# Mutating a minibinder against holo-[acyl-carrier-protein] synthase

The target, holo-[acyl-carrier-protein] synthase: MNEELLRSMELPSAIRNFAVGNDLVSVSAFKETFNELFEQKVYTVNEIAYCKLFADPLLRYAATWAAKEAVYKALKQVDHTLLSFKKIEIIRNKIGGTPIVKVHHQPKKPVQISLSISHDGDYAWAIAIVELL

The starting 68-residue minibinder: NIAEEVREILEKMKKARDSGDYEEVLRLAKEMMPLIAKGDKDDEELDELFVEAMMILSDAEEEYIASQ

Co-folded model of the target and the binder:
């Protein structure tokens, strides 16, 4: 684990060009809110297709949800444009690799978004860093 | 109208979160979902209200997890 990177992510809001968001999701609690209505409101077609490639799609939906929330929390600190969660698209490859974030609106300022997603046991969590360019 | 019903649920969610009642926040979130689904898919006010409600649920969930 990169302790220097983790420490920089925990710095207070004194870092003026970065915003940080995180989110922790209990998969069992997430199951209580997840249904077809939630799926259609929150996820893109591509995200749904990705999650359904796995034996445990619910875990992947929960991790995607954590990622969307983390990105939203970070992004709203620098861009107050109204966003639906569907417009924060998480792009992943089943083989692996770093998740990519695509925001489907015209931001007022150019940003770069970095995202990390993990899960263990009943939990999924994500950390997002929004950097003003 | 639908947005007014959703706002009423949202205010109840805020009070439930502030009192530490995760189960009530969750129940109210579930009650809100069908109302959101009745609205226009492009209704920006409903989108904003839904996002706010989900952030409240997220806050309540994090507190619930920490208490386990």
């Amino acid at each position: 684990m990169n302790e220097e990177l983790l420490r920089s992510m925990e710095l207070p809001s004194a870092i003026r060009n970065f915003a940080v968001g995180n989110d922790l999701v209990s998969v069992s609690a997430f199951k209580e809110t997840f249904n077809e209505l939630f799926e259609q409101k929150v996820y893109t077609v591509n995200e749904i297709a990705y999650c359904k490639l796995f034996a445990d799609p619910l875990l992947r939906y929960a991790a995607t949800w954590a990622a969307k929330e983390a990105v939203y929390k970070a992004l709203k600190q620098v861009d107050h444009t109204l966003l639906s969660f569907k417009k924060i698209e998480i792009i992943r490859n089943k083989i692996g690799g770093t998740p990519i974030v695509k925001v489907h609106h015209q931001p007022k300022k150019p940003v770069q978004i970095s995202l990390s997603i993990s899960h263990d046991g009943d939990y999924a969590w994500a950390i997002a860093i929004v950097e003003l360019l | 109208n639908i947005a007014e019903e959703v706002r009423e649920i949202l205010e109840k969610m805020k009070k439930a979160r502030d009192s530490g009642d995760y189960e009530e926040v969750l129940r109210l979130a579930k009650e809100m979902m069908p109302l959101i689904a009745k609205g226009d898919k492009d209704d920006e006010e409903l989108d904003e209200l839904f996002v706010e409600a989900m952030m409240i649920l997220s806050d309540a969930e994090e507190e619930y997890i920490a208490s386990q």

All structures here were modeled, so every effect on binding is a prediction rather than a measurement.

The target site combined hydrophobic residues, including Leu37, Phe38, Trp65, Tyr72 and Phe85, with the charged Asp23, Glu32, Lys41, Glu69 and Lys73. The binder laid its second helix against the target's Glu32, Leu37 and Lys41, and its third across the aromatic side chains.

## Step 1: Met33→Gln, Val51→Asp and Glu52→Arg

This variant ranked worse than the starting design. The binder's Val51 had rested against the target's Tyr72 and Phe85, whereas aspartate met Ser84 instead. Binder Gln33 gave up methionine's contact with target Phe38 and hydrogen-bonded to Asn35, while position 52 had no lasting contact either way. Losing nonpolar cover over the aromatic rings was a plausible cause.

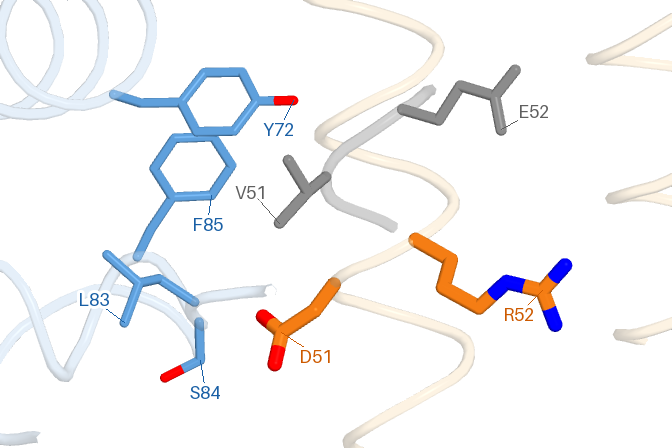
Val51→Asp and Glu52→Arg, with old side chains in gray, new ones in orange, and target Tyr72, Ser84 and Phe85 in blue. Throughout, dashed lines are the polar contacts of just the one model drawn; only those that persist from model to model count as bonds in the text.

## Step 2: Lys30→Arg, Lys41→Pro and Asp43→Ser

These mutations gave a better predicted binder than the start. The binder's Lys30 had formed a salt bridge with target Glu32; arginine instead hydrogen-bonded to that residue's backbone and also reached Thr33. Elsewhere, binder Ser58 gained a hydrogen bond to target Lys73.

Binder positions 41 and 43 lay in a loop without persistent target contacts, although proline can stiffen a loop, so the credit could not be assigned to arginine alone. All three mutations were carried forward.

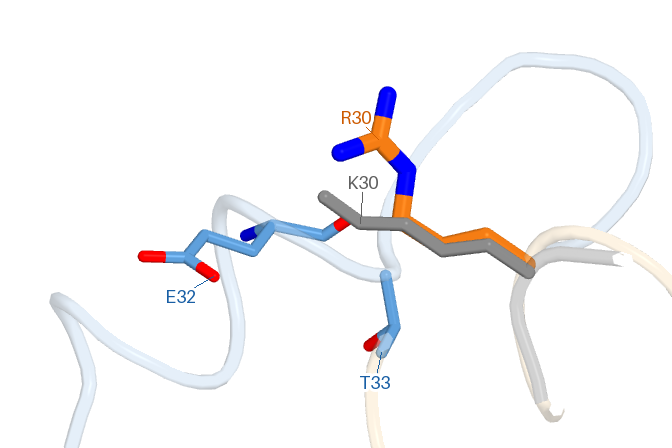
Lys30→Arg beside the target's Glu32 and Thr33.

## Step 3: Tyr22→Asp, Glu44→Tyr and Leu57→Ser

The result scored far below the best design so far, the one from step 2. Binder Tyr22 had leaned on target Ala29, binder Glu44 had met target Leu82, and binder Leu57 had grazed target Thr33. None of the replacements held a contact. Aspartate and serine are also poor helix formers, so the binder's own structure may have suffered.

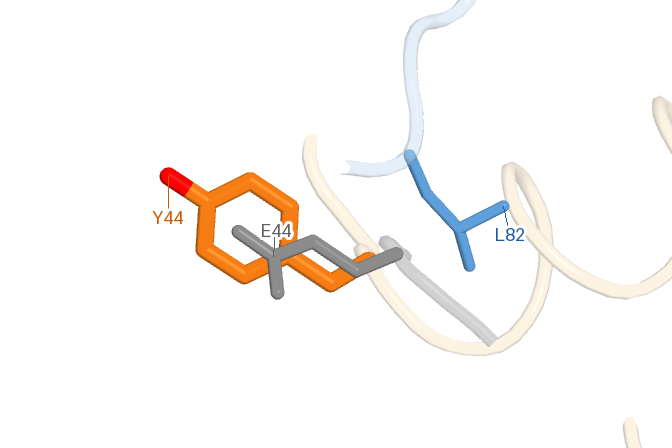
Glu44→Tyr with the target's Leu82.

## Step 4: Asp47→Glu and Leu57→Ala

This pair ranked far worse than the step 2 design. Glutamate at binder position 47 kept the salt bridge to target Lys41 and added contact with Ser84, while alanine lost only leucine's light touch on target Thr33. Those local changes hardly explained so large a drop. The effect may have been indirect, since binder Phe50 also parted from target Phe85, and binder Ser58 switched from target Lys73 to Glu69.

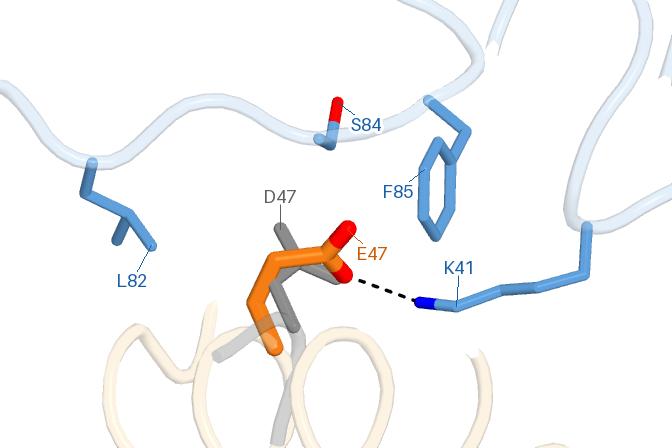
Asp47→Glu with target Lys41, Ser84 and Phe85.

## Step 5: Tyr22→Asp, Pro34→Ile and Glu62→Pro

A much poorer predicted binder resulted. The binder's Glu62 had paired with target Lys73, despite lying near the like-charged Asp23. Proline removed that salt bridge, and neither of the other new residues engaged the target. The binder shifted, and its Arg30 let go of target Glu32. Lacking a backbone amide hydrogen, proline may have distorted the third helix, though it was not tested alone.

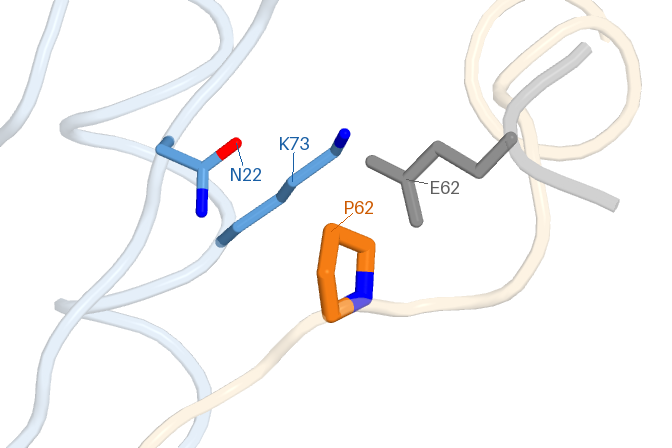
Glu62→Pro with target Asn22 and Lys73, the old binder overlaid on the new pose.

## Step 6: Phe50→Tyr, Met55→Asn and Glu61→Leu

Together these scored far below the best design so far. Binder Phe50 had nestled among the target's Phe38, Lys41, Val42 and Phe85, and binder Met55 had covered target Tyr72 and its neighbors. Binder Glu61 had hydrogen-bonded to the backbone of target Ser26.

The mutant moved to a different surface, with tyrosine against target Asn93 and Lys94, leucine against target Val45, Ile48 and Ala49, and asparagine unengaged. Added polarity at binder positions 50 and 55 probably suited the original hydrophobic patch poorly.

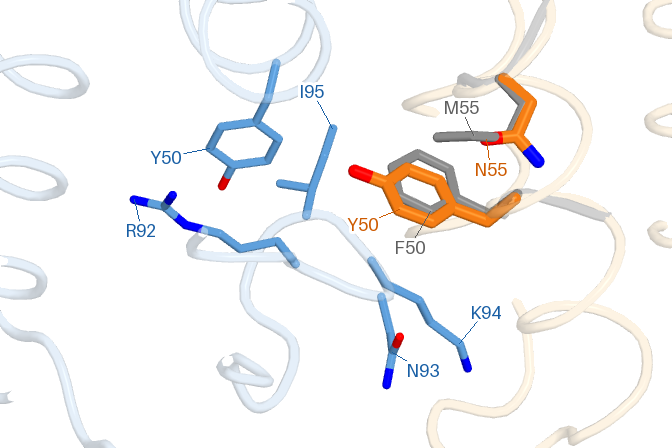
Phe50→Tyr and Met55→Asn with target Asn93 and Lys94, the old binder superimposed on the new pose.

## Step 7: Glu23→Asp, Asp47→Ser and Glu61→Gln

This combination ranked far worse. The binder could not be placed reliably on the target, leaving only the old contacts as clues. Its Glu23 had made no lasting contact, but its Asp47 had paired with target Lys41, and its Glu61 had met target Val25 and Ser26. Neutralizing both of those acids may have loosened anchors at opposite ends of the third helix.

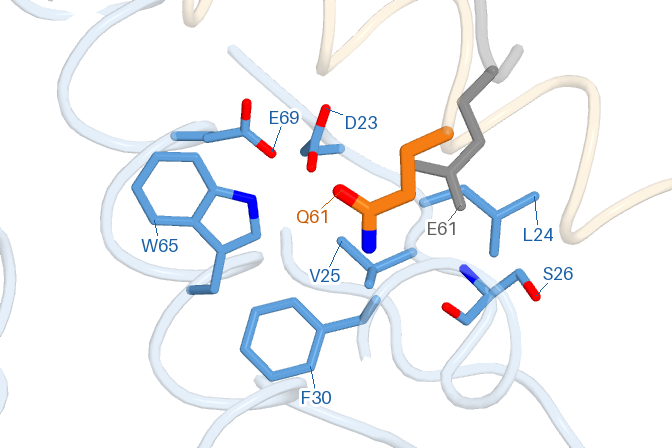
Glu61→Gln with target Val25 and Ser26, the variant overlaid on the earlier design's pose.

## Step 8: Arg30→Val and Ala37→Gly

With these mutations, the design scored below that of step 2. Valine still touched the target's Glu32 and Thr33, but its side chain could not donate arginine's hydrogen bond. Glycine only brushed target Leu37, where alanine's methyl group had rested. Either loss could have mattered, as could the weaker helix preference of both new residues.

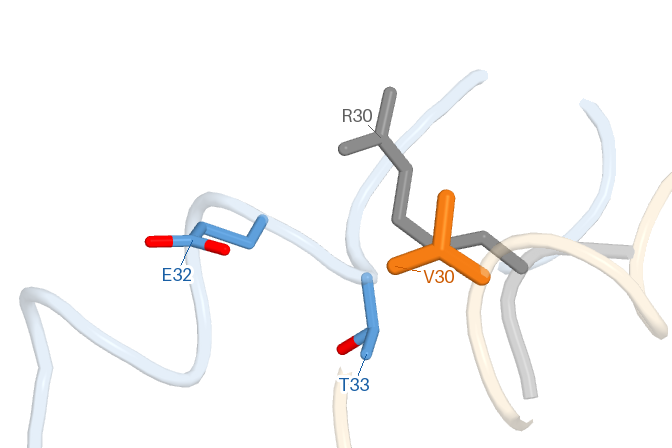
Arg30→Val alongside target Glu32 and Thr33.

## Step 9: Glu23→Arg and Leu26→Ile

This pair ranked better than the step 2 design. Binder position 23, previously unengaged, now formed a salt bridge with target Glu32, and isoleucine settled against that same glutamate, which leucine had only skimmed. Some contacts lapsed, including that of binder Ala37 with target Leu37.

Swapping a negative charge for a positive one near an acidic residue was a likely benefit, although the two mutations were not separated. Both were kept, making this the best design so far.

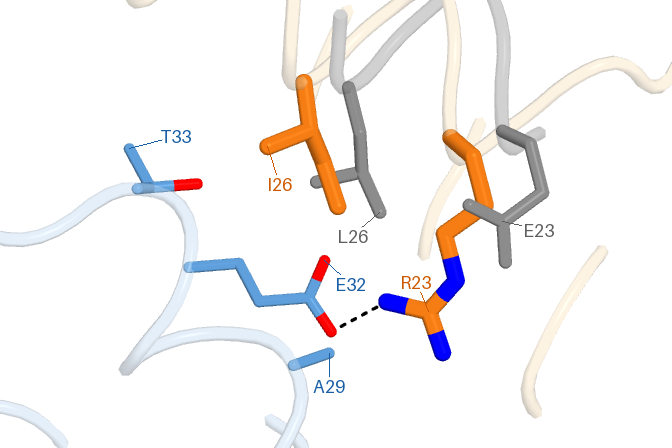
Glu23→Arg and Leu26→Ile with the target's Ala29, Glu32 and Thr33.

## Step 10: Lys12→Gln and Met55→Arg

The variant was a poorer predicted binder than the step 9 design. Position 12, in the binder's first helix, engaged the target neither before nor after, which pointed to position 55. Methionine there had lain against target Glu69, Tyr72 and Phe85. Arginine gained a salt bridge to Glu69, but left Phe85 and brought its charge close to the target's positive Lys73. The new ion pair apparently did not repay those costs.

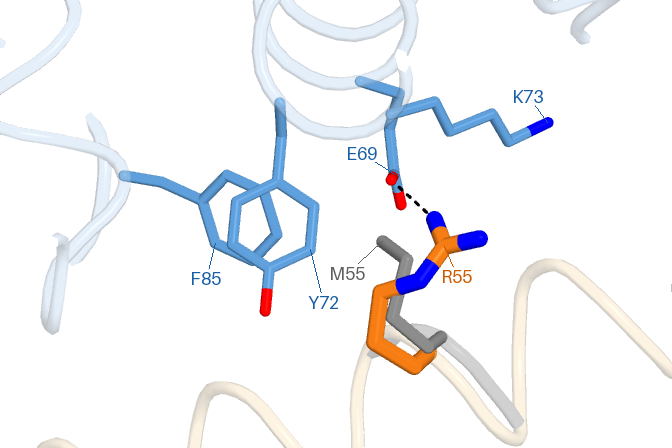
Met55→Arg among target Glu69, Tyr72, Lys73 and Phe85.

## Step 11: Met33→Gln, Val51→Asp and Met55→Arg

These three scored far below the best design so far. As in step 1, binder Gln33 lost target Phe38, and binder Asp51 traded target Tyr72 and Phe85 for Ser84. This time the binder changed position: its Arg55 hydrogen-bonded to the backbone of target Leu83, and its Arg23 lost the salt bridge to target Glu32. New polar contacts seemed a poor substitute for the hydrophobic ones.

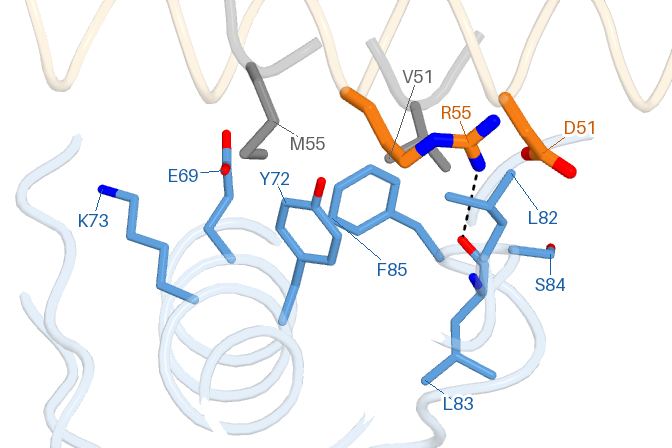
Met55→Arg and Val51→Asp with target Tyr72, Leu83, Ser84 and Phe85.

## Step 12: Met33→Gln and Glu61→Ile

Predicted binding was much poorer with this pair. The binder's Met33 had spanned target Leu37, Phe38 and Lys41; glutamine kept only Leu37, adding hydrogen bonds to the target's Asn35 and Thr33 backbone. Binder Ile61 touched target Ala29 in place of Val25 and could not accept glutamate's hydrogen bond from the Ser26 backbone. Each mutation plausibly mismatched its surroundings, one by adding polarity and the other by removing it.

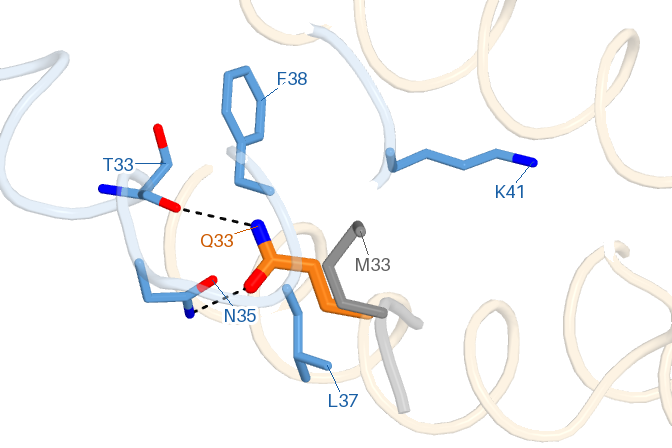
Met33→Gln with the target's Thr33, Asn35, Leu37, Phe38 and Lys41.

## Step 13: Val51→Asp and Met55→Arg

The double mutant ranked far worse than the step 9 design. Both new side chains left target Phe85, with aspartate meeting Ser84 and arginine reaching Leu82 and Leu83 as the binder shifted. A large drop like that of step 11 therefore did not require Met33→Gln. Comparison with the smaller drop in step 10 suggested that a charge at binder position 51 added its own penalty.

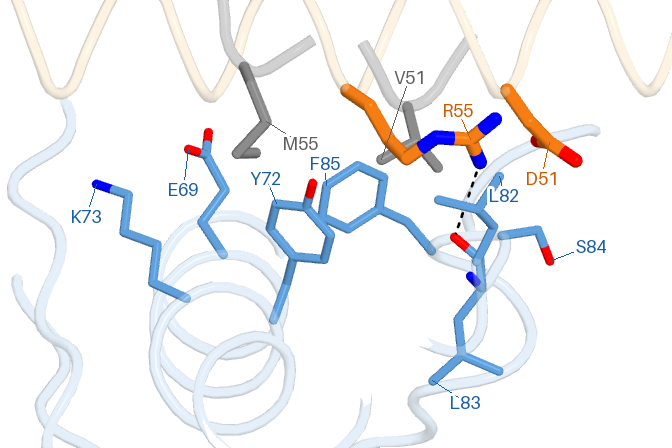
Val51→Asp and Met55→Arg shown with target Tyr72, Leu82, Leu83, Ser84 and Phe85.

## Step 14: Ile36→Ala, Met54→Lys and Leu57→Met

This set made a much poorer predicted binder, and no dependable arrangement of the complex emerged. Previously, binder Met54 had sat against target Trp65 and Phe85, binder Ile36 against target Lys41, and binder Leu57 at the edge of target Thr33. Burying lysine's charge in a hydrophobic patch was a reasonable suspect, but the other mutations could have contributed.

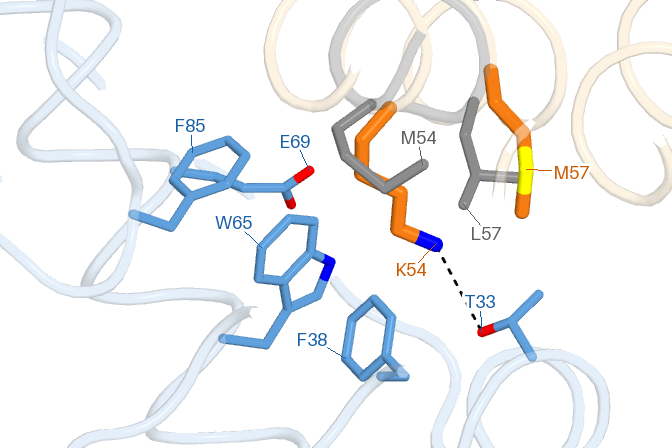
Met54→Lys and Leu57→Met with target Thr33, Trp65 and Phe85.

## Step 15: Glu52→Arg, Met55→Arg and Glu61→Ile

The design scored far below that of step 9, and its placement was too uncertain to reveal new contacts. Binder Glu52 had had no regular partner on the target. The likelier trouble was replacing both the methionine that covered target Phe85 and the glutamate that held the backbone of target Ser26.

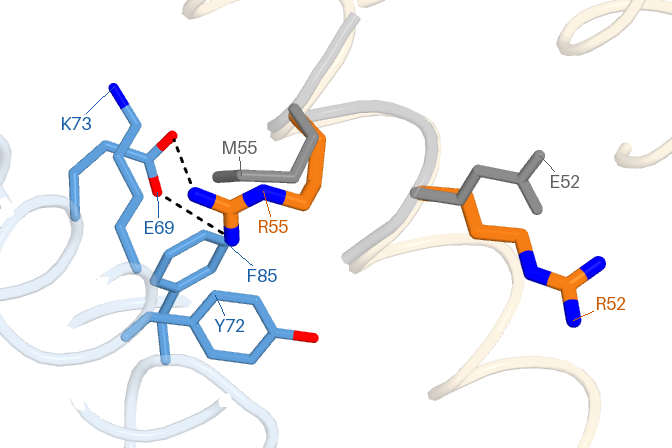
Met55→Arg and Glu52→Arg with target Glu69, Tyr72, Lys73 and Phe85.

## Step 16: Met55→Arg and Glu61→Ile

This pair also ranked far worse than the best design so far, again without a trustworthy binding geometry. Glu52→Arg was thus not needed for such a drop. Because the Arg55 variant of step 10 had stayed in place, losing binder Glu61's hold on target Val25 and Ser26 probably compounded the damage.

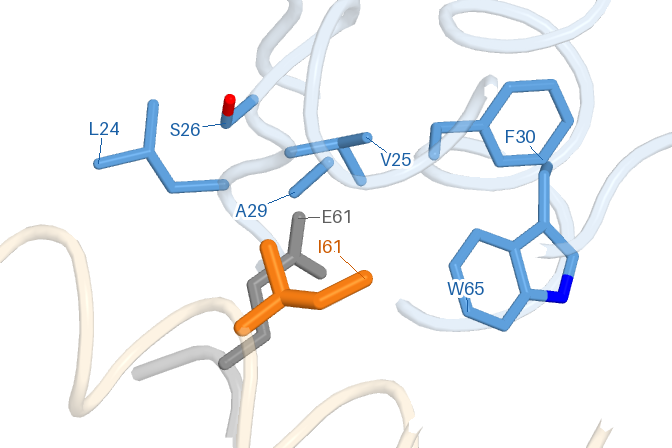
Glu61→Ile with the target's Val25, Ser26 and Ala29.

## The final design

The best design overall came from step 9: NIAEEVREILEKMKKARDSGDYREVIRLAREMMPLIAKGDPDSEELDELFVEAMMILSDAEEEYIASQ

It carried Glu23→Arg, Leu26→Ile, Lys30→Arg, Lys41→Pro and Asp43→Ser. It ranked far better than the start, and its interface was predicted with confidence.

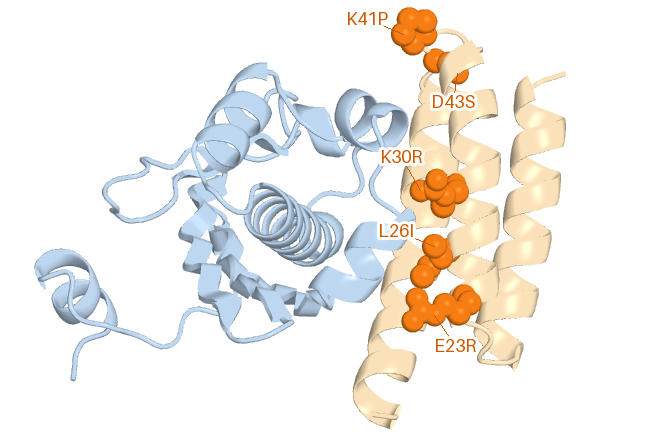
The whole final complex, with the target pale blue, the binder pale orange and the side chains that differ from the start as orange spheres.

## What this target wants from a binder

The predictions favored a hydrophobic center, with binder Met33, Phe50, Val51, Met54 and Met55 covering the target's Leu37, Phe38, Trp65, Tyr72 and Phe85. Around it, they favored keeping the third helix's polar anchors: Asp47 for target Lys41, Ser58 for target Asp23 and Lys73, Glu61 for the target's Ser26 backbone, and Glu62 for target Lys73.

Both gains included changes facing target Glu32, where the preferred binder offered Arg23 for a salt bridge, Ile26 for nonpolar contact and Arg30 for a hydrogen bond to the backbone. Since mutations always came in groups, these individual preferences remained inferences.

The predictions disfavored variants that put polar or charged side chains in the hydrophobic center, even when new hydrogen bonds or salt bridges formed. They also went against those that removed the acidic anchors, shortened the binder's Tyr22 or Leu57, or introduced proline or glycine into its contacting helices.